Substitutions in an antibody Fv against a bacterial acyl carrier protein

The target was a bacterial acyl carrier protein: MTLQDVLKEAFNMKDSEYTDAQSLMQLEDWDSMNHMVFITQLEEVFGVELSGDEIISLETIGDVKKLLDRKGKTEKI

The starting Fv, numbered sequentially along each chain: VH: QVQLKQSGPGLVQPSQSLSITCTVSGFSPSIYFFHWVRQSPGKGLEWLGVIDDDEFPFYNTPFTSRLSINKDNSKSQVFFKMNSLQSNDTAIYYCARLAFGSKNLRMYWGQGTLVTVSA VL: DILLTQSPVILSVSPGERVSFSCRASQSAKKNLHWYQQRTNGSPRLLIKYASTRESGIPSRFSGSGSGTDFTLSINSVESEDIADYYCQQDFLFPATFGAGTKLELK

Backbone model:
Amino acid sequence: MTLQDVLKEAFNMKDSEYTDAQSLMQLEDWDSMNHMVFITQLEEVFGVELSGDEIISLETIGDVKKLLDRKGKTEKI
Amino acid sequence: QVQLKQSGPGLVQPSQSLSITCTVSGFSPSIYFFHWVRQSPGKGLEWLGVIDDDEFPFYNTPFTSRLSINKDNSKSQVFFKMNSLQSNDTAIYYCARLAFGSKNLRMYWGQGTLVTVSA
Amino acid sequence: DILLTQSPVILSVSPGERVSFSCRASQSAKKNLHWYQQRTNGSPRLLIKYASTRESGIPSRFSGSGSGTDFTLSINSVESEDIADYYCQQDFLFPATFGAGTKLELK
């Protein structure tokens, strides 16, 4: 699964919304429960663990990409 | 026929633990989220937490240190444990399959478990 | 936390009348607002999910509307079986929260 696939599954994201500036919270199906499910799927798909501070830092799709890049996980982005 | 049937203690001593088992039938629990809610005269309806389909729990902040929610899909059971009960924890406790993520799911509540914490 | 304020506390109506229940959120809950009915000694019963979607098996006299911070539950012709407490609940932001309820009674 790619990052785009994870975002579509968690938030019903449209292809046109897959931009770095897109706020996660503004996606149509975003709510707190779906956000925590997204974090769990992100960790599983990319083989990473996120700290509380890292989770809080994720406001946009670009933030997610930067975090994954910092953890060396760019293959599936 | 879909049911959520709760076990129940009636009376708990102060500082003791509460355990409630929610046994589900008529559907597979492995793909659903299960919520716990309590209702008391002082605070009304309070959401306590949820366990997702991956068995990961999310707790309401005041309860994080003393609440544990677990699930055993092979037994079709969801477990609620709360430690260090005091008199203001007296309430009816419900397990429920509530609407998250899918608008087509039917919502089901358990019958409730009355828990009285003696003075 | 999103605080839900329900008004009025008590609605007294005659059978056959239209009644509306108000729920206001302290910040946007988008459409993640649900309505429950609770009869005396009963468990809460979901009526309306996601502001406007009626749960299966709920009579068509029940309807919901609104989004964001202002939500309404309506019964277009009250029946005696509708005597109950009515609660709104949001799950847009954790923790999920409930309003304090509105009691429906008949004159």
């Amino acid at each position: 699964m790619t990052l785009q696939d994870v975002l579509k599954e968690a938030f019903n994201m449209k292809d046109s919304e897959y931009t770095d500036a897109q706020s996660l919270m503004q996606l149509e199906d975003w709510d707190s429960m779906n956000h925590m499910v997204f974090i769990t799927q992100l960790e599983e798909v990319f083989g990473v663990e996120l700290s509380g501070d890292e989770i809080i830092s994720l406001e946009t799709i670009g933030d997610v990409k930067k975090l994954l890049d910092r953890k060396g996980k760019t293959e599936k982005i | 026929q879909v049911q959520l049937k709760q076990s129940g203690p009636g009376l708990v001593q102060p500082s003791q633990s509460l355990s409630i088992t929610c046994t589900v039938s008529g559907f597979s629990p492995s793909i659903y989220f299960f919520h716990w809610v309590r209702q008391s005269p002082g605070k009304g309806l309070e959401w306590l937490g949820v366990i997702d389909d991956d068995e990961f729990p999310f707790y309401n902040t005041p309860f994080t240190s003393r609440l544990s929610i677990n699930k055993d899909n092979s037994k079709s059971q969801v477990f609620f444990k709360m430690n260090s009960l005091q008199s203001n924890d007296t309430a009816i406790y419900y397990c429920a399959r509530l609407a998250f993520g899918s608008k087509n799911l039917r919502m089901y509540w358990g019958q409730g478990t009355l828990v009285t914490v003696s003075a | 936390d999103i605080l839900l304020t329900q008004s009025p506390v008590i609605l007294s109506v005659s059978p056959g009348e239209r009644v509306s229940f108000s729920c206001r959120a302290s910040q946007s809950a988008k459409k993640n607002l649900h309505w429950y009915q609770q009869r005396t000694n009963g468990s809460p019963r979901l009526l309306i999910k996601y502001a406007s979607t009626r749960e299966s098996g709920i009579p068509s006299r029940f309807s919901g509307s609104g989004s964001g911070t202002d939500f309404t539950l309506s019964i277009n012709s009250v029946e005696s079986e509708d005597i109950a407490d009515y609660y709104c609940q949001q799950d847009f932001l954790f923790p999920a929260t409930f309003g304090a309820g509105t009691k429906l009674e008949l004159k």

All structures and binding changes here were computed from modelled interfaces rather than measured.

In the first round, VH F33Y + VH F58Y + VL K30I moved predicted affinity downward from the starting design, the initial template. VH Phe33 had rested on target Met33 and Val37, VH Phe58 on target Met36, and VL Lys30 had hydrogen-bonded to the backbone of target Met25 and Leu27. The variant could not be placed reliably. Hydroxyls may suit that greasy patch poorly, and isoleucine's side chain cannot hydrogen-bond.

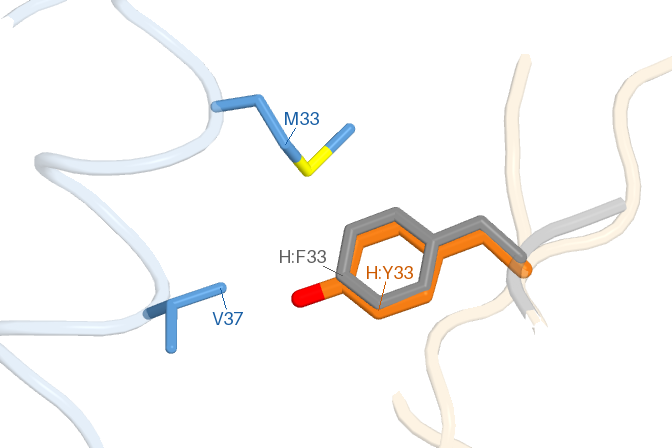
VH F33Y overlaid on the earlier pose near target Met33 and Val37, with the old side chain gray, the new one orange and target residues blue. Here and below, any dashes link polar atoms that lie close in one sampled model; the discussion ignores those that don't recur across predictions.

VL D91K + VL F92A + VL F94L made a poorer predicted binder than the template. VL Asp91 had only grazed target Asp31, but VL Phe92 had covered target Trp30 and Asp31, and VL Phe94 target Ser32 and Met33. Both phenylalanines also hydrogen-bonded to target Ser32 through their backbones. No dependable pose emerged, perhaps because the rings helped seat this CDR-L3 loop.

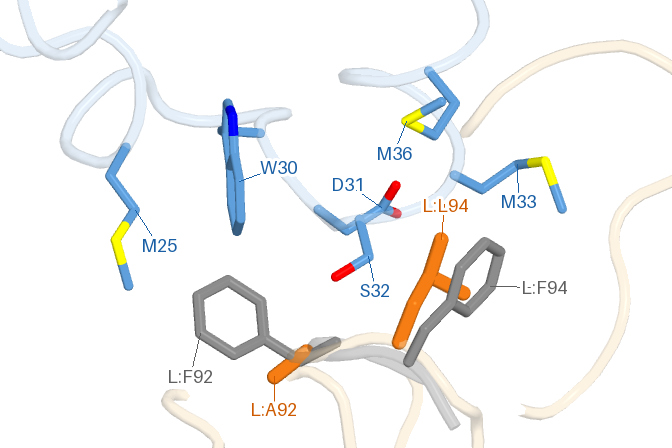
VL F92A + VL F94L overlaid on the earlier pose, with target Trp30, Asp31, Ser32 and Met33.

With VH K103P, modelled binding trailed the template's. VH Lys103 had no steady target contact, so contacts do not explain why the complex became uncertain. Proline may have distorted CDR-H3, or the positive charge may have helped near this acidic target.

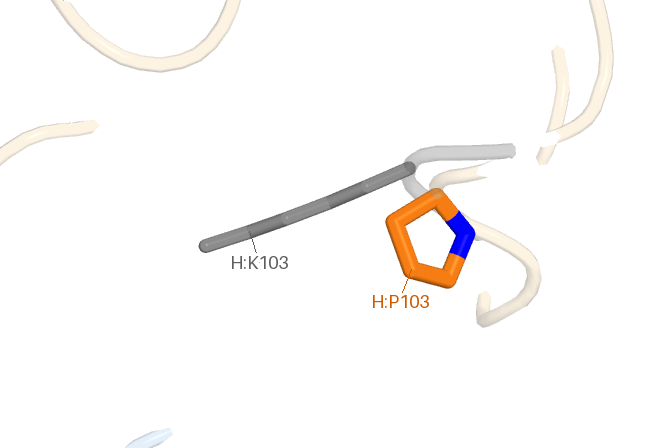
VH K103P overlaid on the earlier pose, with no target residue close enough to draw.

On taking VH F56Y + VH F100I + VL S52T, the binder was expected to engage the target better. VH Tyr56 now brushed target Met36, while VH Ile100 touched target Met33 more lightly than phenylalanine had. VL position 52 stayed out of contact, and the unchanged VH Asp52 gained packing against target Met36. No one substitution could be credited, and all three entered the template.

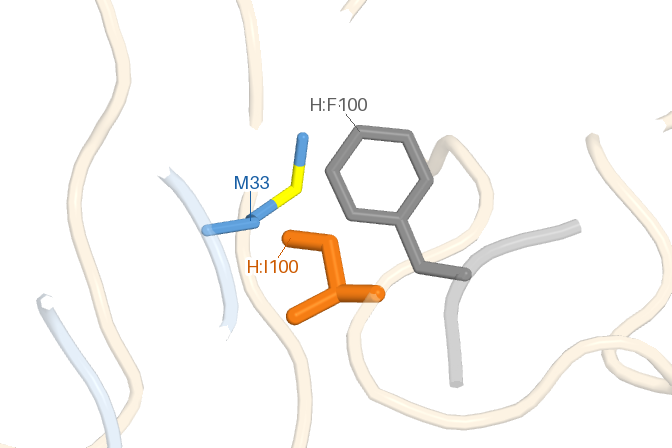
VH F100I beside target Met33.

There was reason to expect that VH F33D + VH I100V + VL F92S + VL F94Y made binding much weaker. All four positions had bordered the target stretch from Trp30 to Val37, and the variant found no convincing placement. A charge facing target Met33 and Val37, plus a lost ring over target Trp30, plausibly undermined the hydrophobic packing.

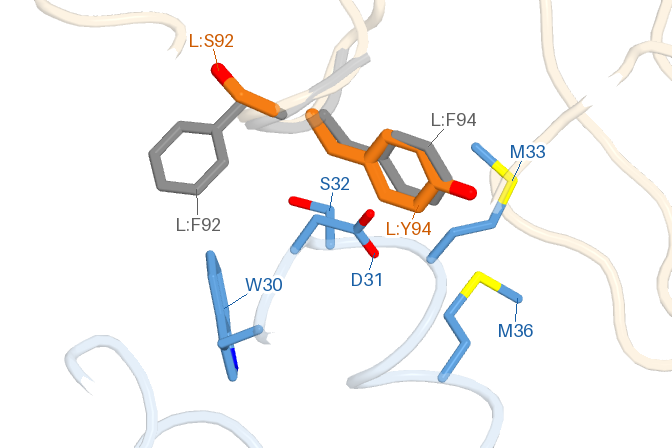
VL F94Y + VL F92S overlaid on the earlier pose, with target Trp30, Asp31, Ser32, Met33 and Met36.

Under VL N32H, predicted affinity fell sharply. VL Asn32 had hydrogen-bonded to target Asp31, and with histidine the binding mode was unresolved. Histidine can also donate a hydrogen bond, so this lone substitution suggested that the small amide's size and geometry mattered.

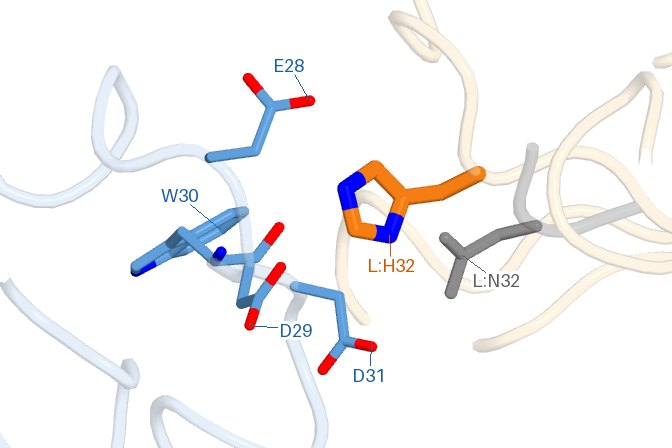
VL N32H with target Glu28, Asp29, Trp30 and Asp31.

VL L93F made a far poorer predicted binder than the template. VL Leu93 had nestled against target Trp30, whereas the variant had no trustworthy pose. Both side chains are hydrophobic, so the larger, flatter ring probably fitted the space badly.

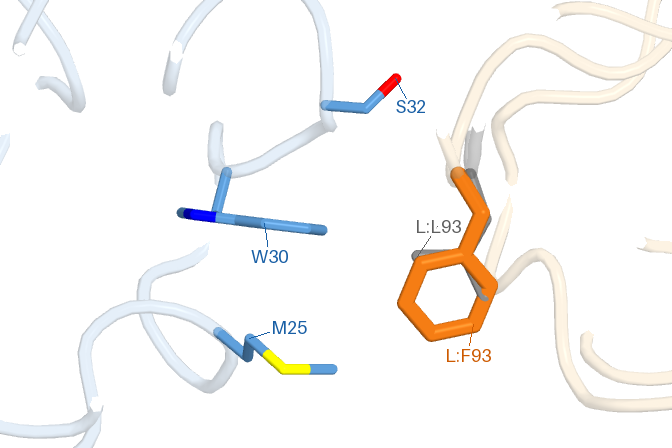
VL L93F with target Met25, Trp30 and Ser32.

With VH F58T + VH K103P + VL R54L, computed binding lagged far behind the template's, and the docking was uncertain. Only VH Phe58 had made steady contact, with target Met36, which threonine would cover less well. The proline had already hurt on its own, and two positive charges went too, so the blame could not be divided.

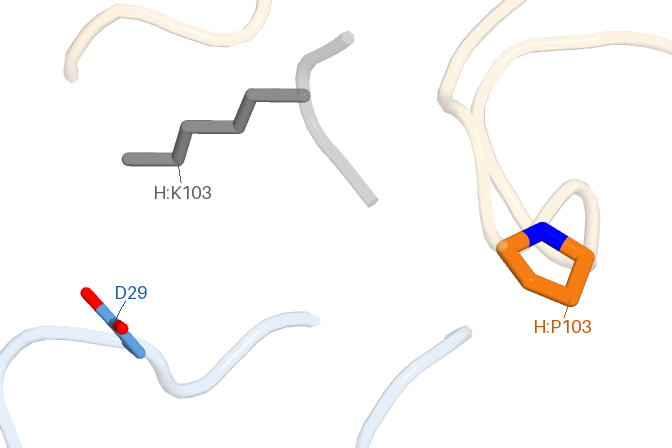
VH K103P overlaid on the earlier pose, with target Asp29.

Given VH F33L + VL N32R + VL F92Y, the binder's engagement was predicted to be badly impaired. The substitutions altered the residues meeting target Met33, Val37, Asp31 and Trp30, and no reliable complex resulted. Arginine could complement target Asp31 in charge, but may have been too long for the place VL Asn32 occupied.

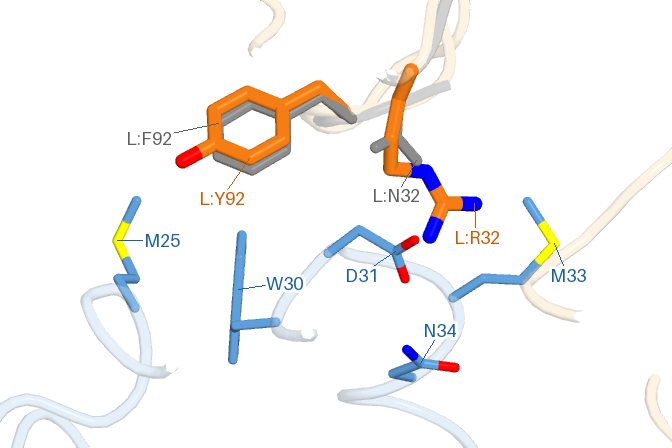
VL F92Y + VL N32R overlaid on the earlier pose, with target Trp30, Asp31, Met33 and Asn34.

VL K30Y was expected to make binding much weaker. In this template, VL Lys30 hydrogen-bonded to the backbone of target Glu28, while the tyrosine variant could not be positioned with confidence. Together with the earlier isoleucine, this suggested that the exposed target loop preferred a flexible, positively charged donor.

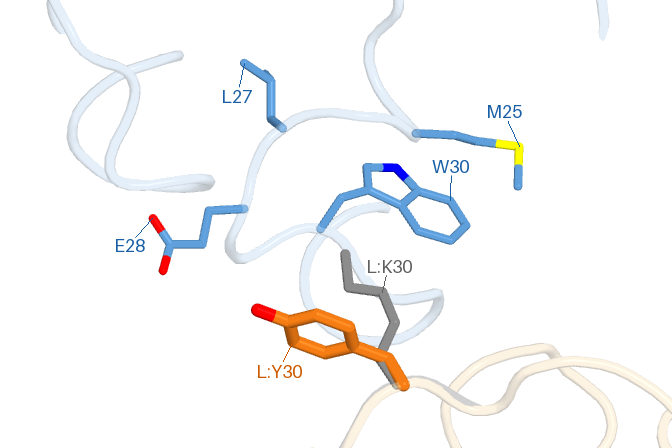
VL K30Y overlaid on the earlier pose, with target Met25, Leu27, Glu28 and Trp30.

Under VH E55R, predicted affinity rose. Neither side chain contacted the target steadily, but neighbouring VH Tyr56 gained packing and a hydrogen bond with target Glu43. Reversing the charge probably eased repulsion and let CDR-H2 settle near that glutamate. The arginine joined the template.

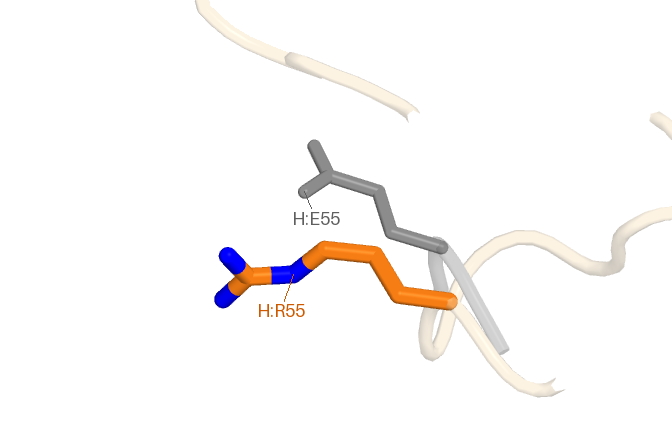
VH E55R, with no target residue close enough to draw.

VH Y56P + VL N32Q + VL F94M made a much poorer predicted binder, with no well-defined pose. Proline could not reproduce VH Tyr56's hydrogen bond to target Glu43, and glutamine lengthened the amide that had met target Asp31. Methionine removed the ring lying across target Ser32, Met33 and Met36. Any of these could have contributed.

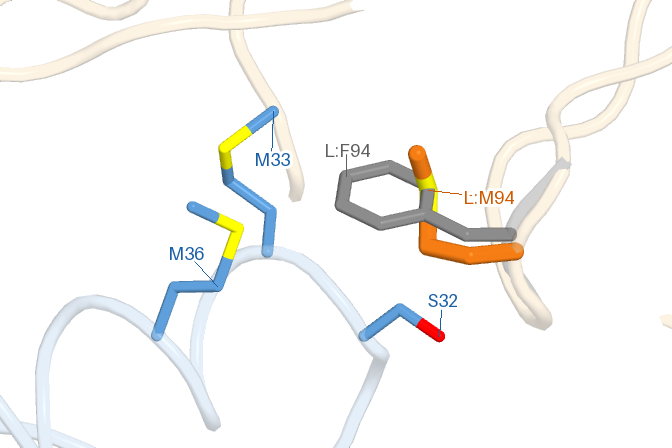
VL F94M overlaid on the earlier pose, with target Ser32, Met33 and Met36.

With VH I100L + VL N32Y + VL F92T, modelled binding fell well short of the template's. VH Ile100 had by then been packing against target Met33, VL Asn32 bonding to target Asp31, and VL Phe92 covering target Trp30. The new arrangement was uncertain, but the result fitted the pattern of larger residues faring badly at VL position 32.

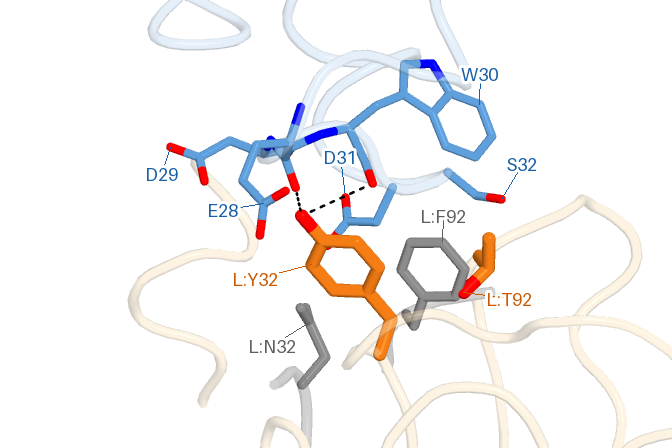
VL N32Y + VL F92T with target Asp29, Trp30, Asp31 and Ser32.

On taking VH D52F + VL K30R + VL D91S + VL A96L, the binder was predicted to engage far better. VH Asp52 had contacted target Met36 and hydrogen-bonded to target Thr40, whereas phenylalanine lay against target Val37 and Thr40. VL Arg30 hydrogen-bonded to the backbone of target Met25, where lysine had lately only skimmed the loop. VL Ser91 lightly touched target Asp31 and Met33, removing an acid beside an acid, and VL position 96 remained out of contact.

Packing was lost between VH Val50 and target Met36, and between VH Tyr56 and target Glu43. The new ring and reduced negative charge plausibly outweighed that, although their shares were not separated. All four substitutions went into the template.

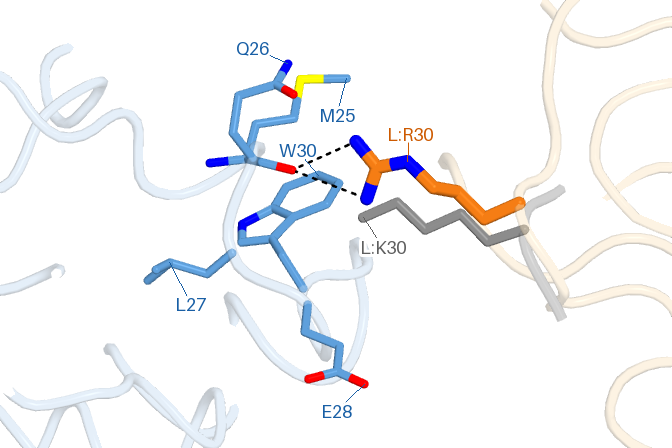
VL K30R with target Met25, Gln26, Leu27, Glu28 and Trp30.

VH D53P + VH S102R + VL Y50Q + VL F92W was expected to weaken binding greatly. VH Arg102 merely brushed target Glu9, giving up serine's hydrogen bond to target Asp29. VL Trp92 lost phenylalanine's packing on target Met25 and part of its bonding to target Ser32. VH Pro53 still grazed target Thr40, and VL Gln50 now grazed target Asp31. The pose shifted, and new contacts such as VH Phe52 with target Ile55 apparently did not repay the lost links of VH Phe33, Phe52 and Tyr56 to target Met33, Val37 and Glu43, respectively.

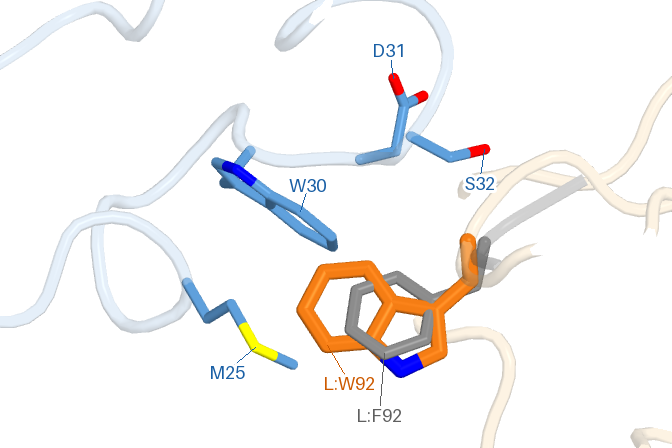
VL F92W with target Met25, Trp30, Asp31 and Ser32.

Under VH D53G + VH Y56E + VH S102R + VL F92P, predicted affinity dropped steeply. VH Arg102 formed a salt bridge with target Asp29 and reached target Glu9, Phe11 and Asn12, while VH Arg55 gained a hydrogen bond to target Thr40. However, VH Gly53 lost a light touch on target Thr40, and VH Glu56 lost tyrosine's hold on target Ile39 and Glu43. VL Pro92 kept the backbone bonding to target Ser32 but none of the ring's packing. The new polar contacts apparently could not replace the two aromatics.

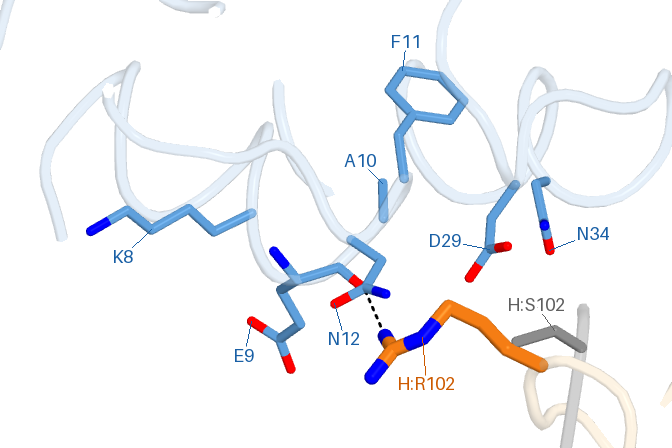
VH S102R with target Glu9, Phe11, Asn12 and Asp29.

The best design came from round 14 and was predicted to bind far better than the start, with a confidently modelled interface. It carried VH D52F + VH E55R + VH F56Y + VH F100I and VL K30R + VL S52T + VL D91S + VL A96L.

Its sequence was: VH: QVQLKQSGPGLVQPSQSLSITCTVSGFSPSIYFFHWVRQSPGKGLEWLGVIFDDRYPFYNTPFTSRLSINKDNSKSQVFFKMNSLQSNDTAIYYCARLAIGSKNLRMYWGQGTLVTVSA VL: DILLTQSPVILSVSPGERVSFSCRASQSARKNLHWYQQRTNGSPRLLIKYATTRESGIPSRFSGSGSGTDFTLSINSVESEDIADYYCQQSFLFPLTFGAGTKLELK

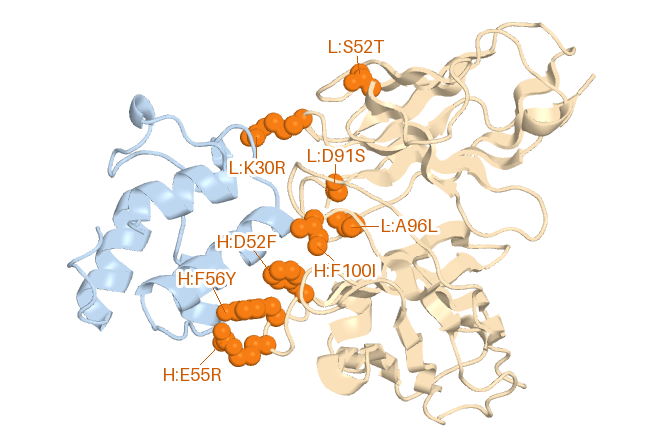
The whole final complex, with the target pale blue, the binder pale orange and side chains that differ from the start as orange spheres.

Overall, the predictions favored hydrophobic cover for the target's Trp30 and its helical face from Met33 to Thr40. Phenylalanines at VH 33, VH 52, VL 92 and VL 94 supplied it, along with VL Leu93, while the CDR-L3 backbone hydrogen-bonded to target Ser32. Those phenylalanines were only ever tested in combinations, so their individual importance remained an inference.

Around that patch, the predictions favored well-fitted hydrogen-bond donors and positive charge. VL Asn32 met target Asp31, VH Ser102 met target Asp29, and VL Arg30 met the backbone of target Met25. Target Glu43 took a hydrogen bond from VH Tyr56 and, in the final model, a salt bridge from VH Arg55. The clearest things to avoid were extra bulk at VL 32 or VL 93, tyrosine at VL 30, proline at VH 103, and acidic side chains in CDR-H2 near target Glu43.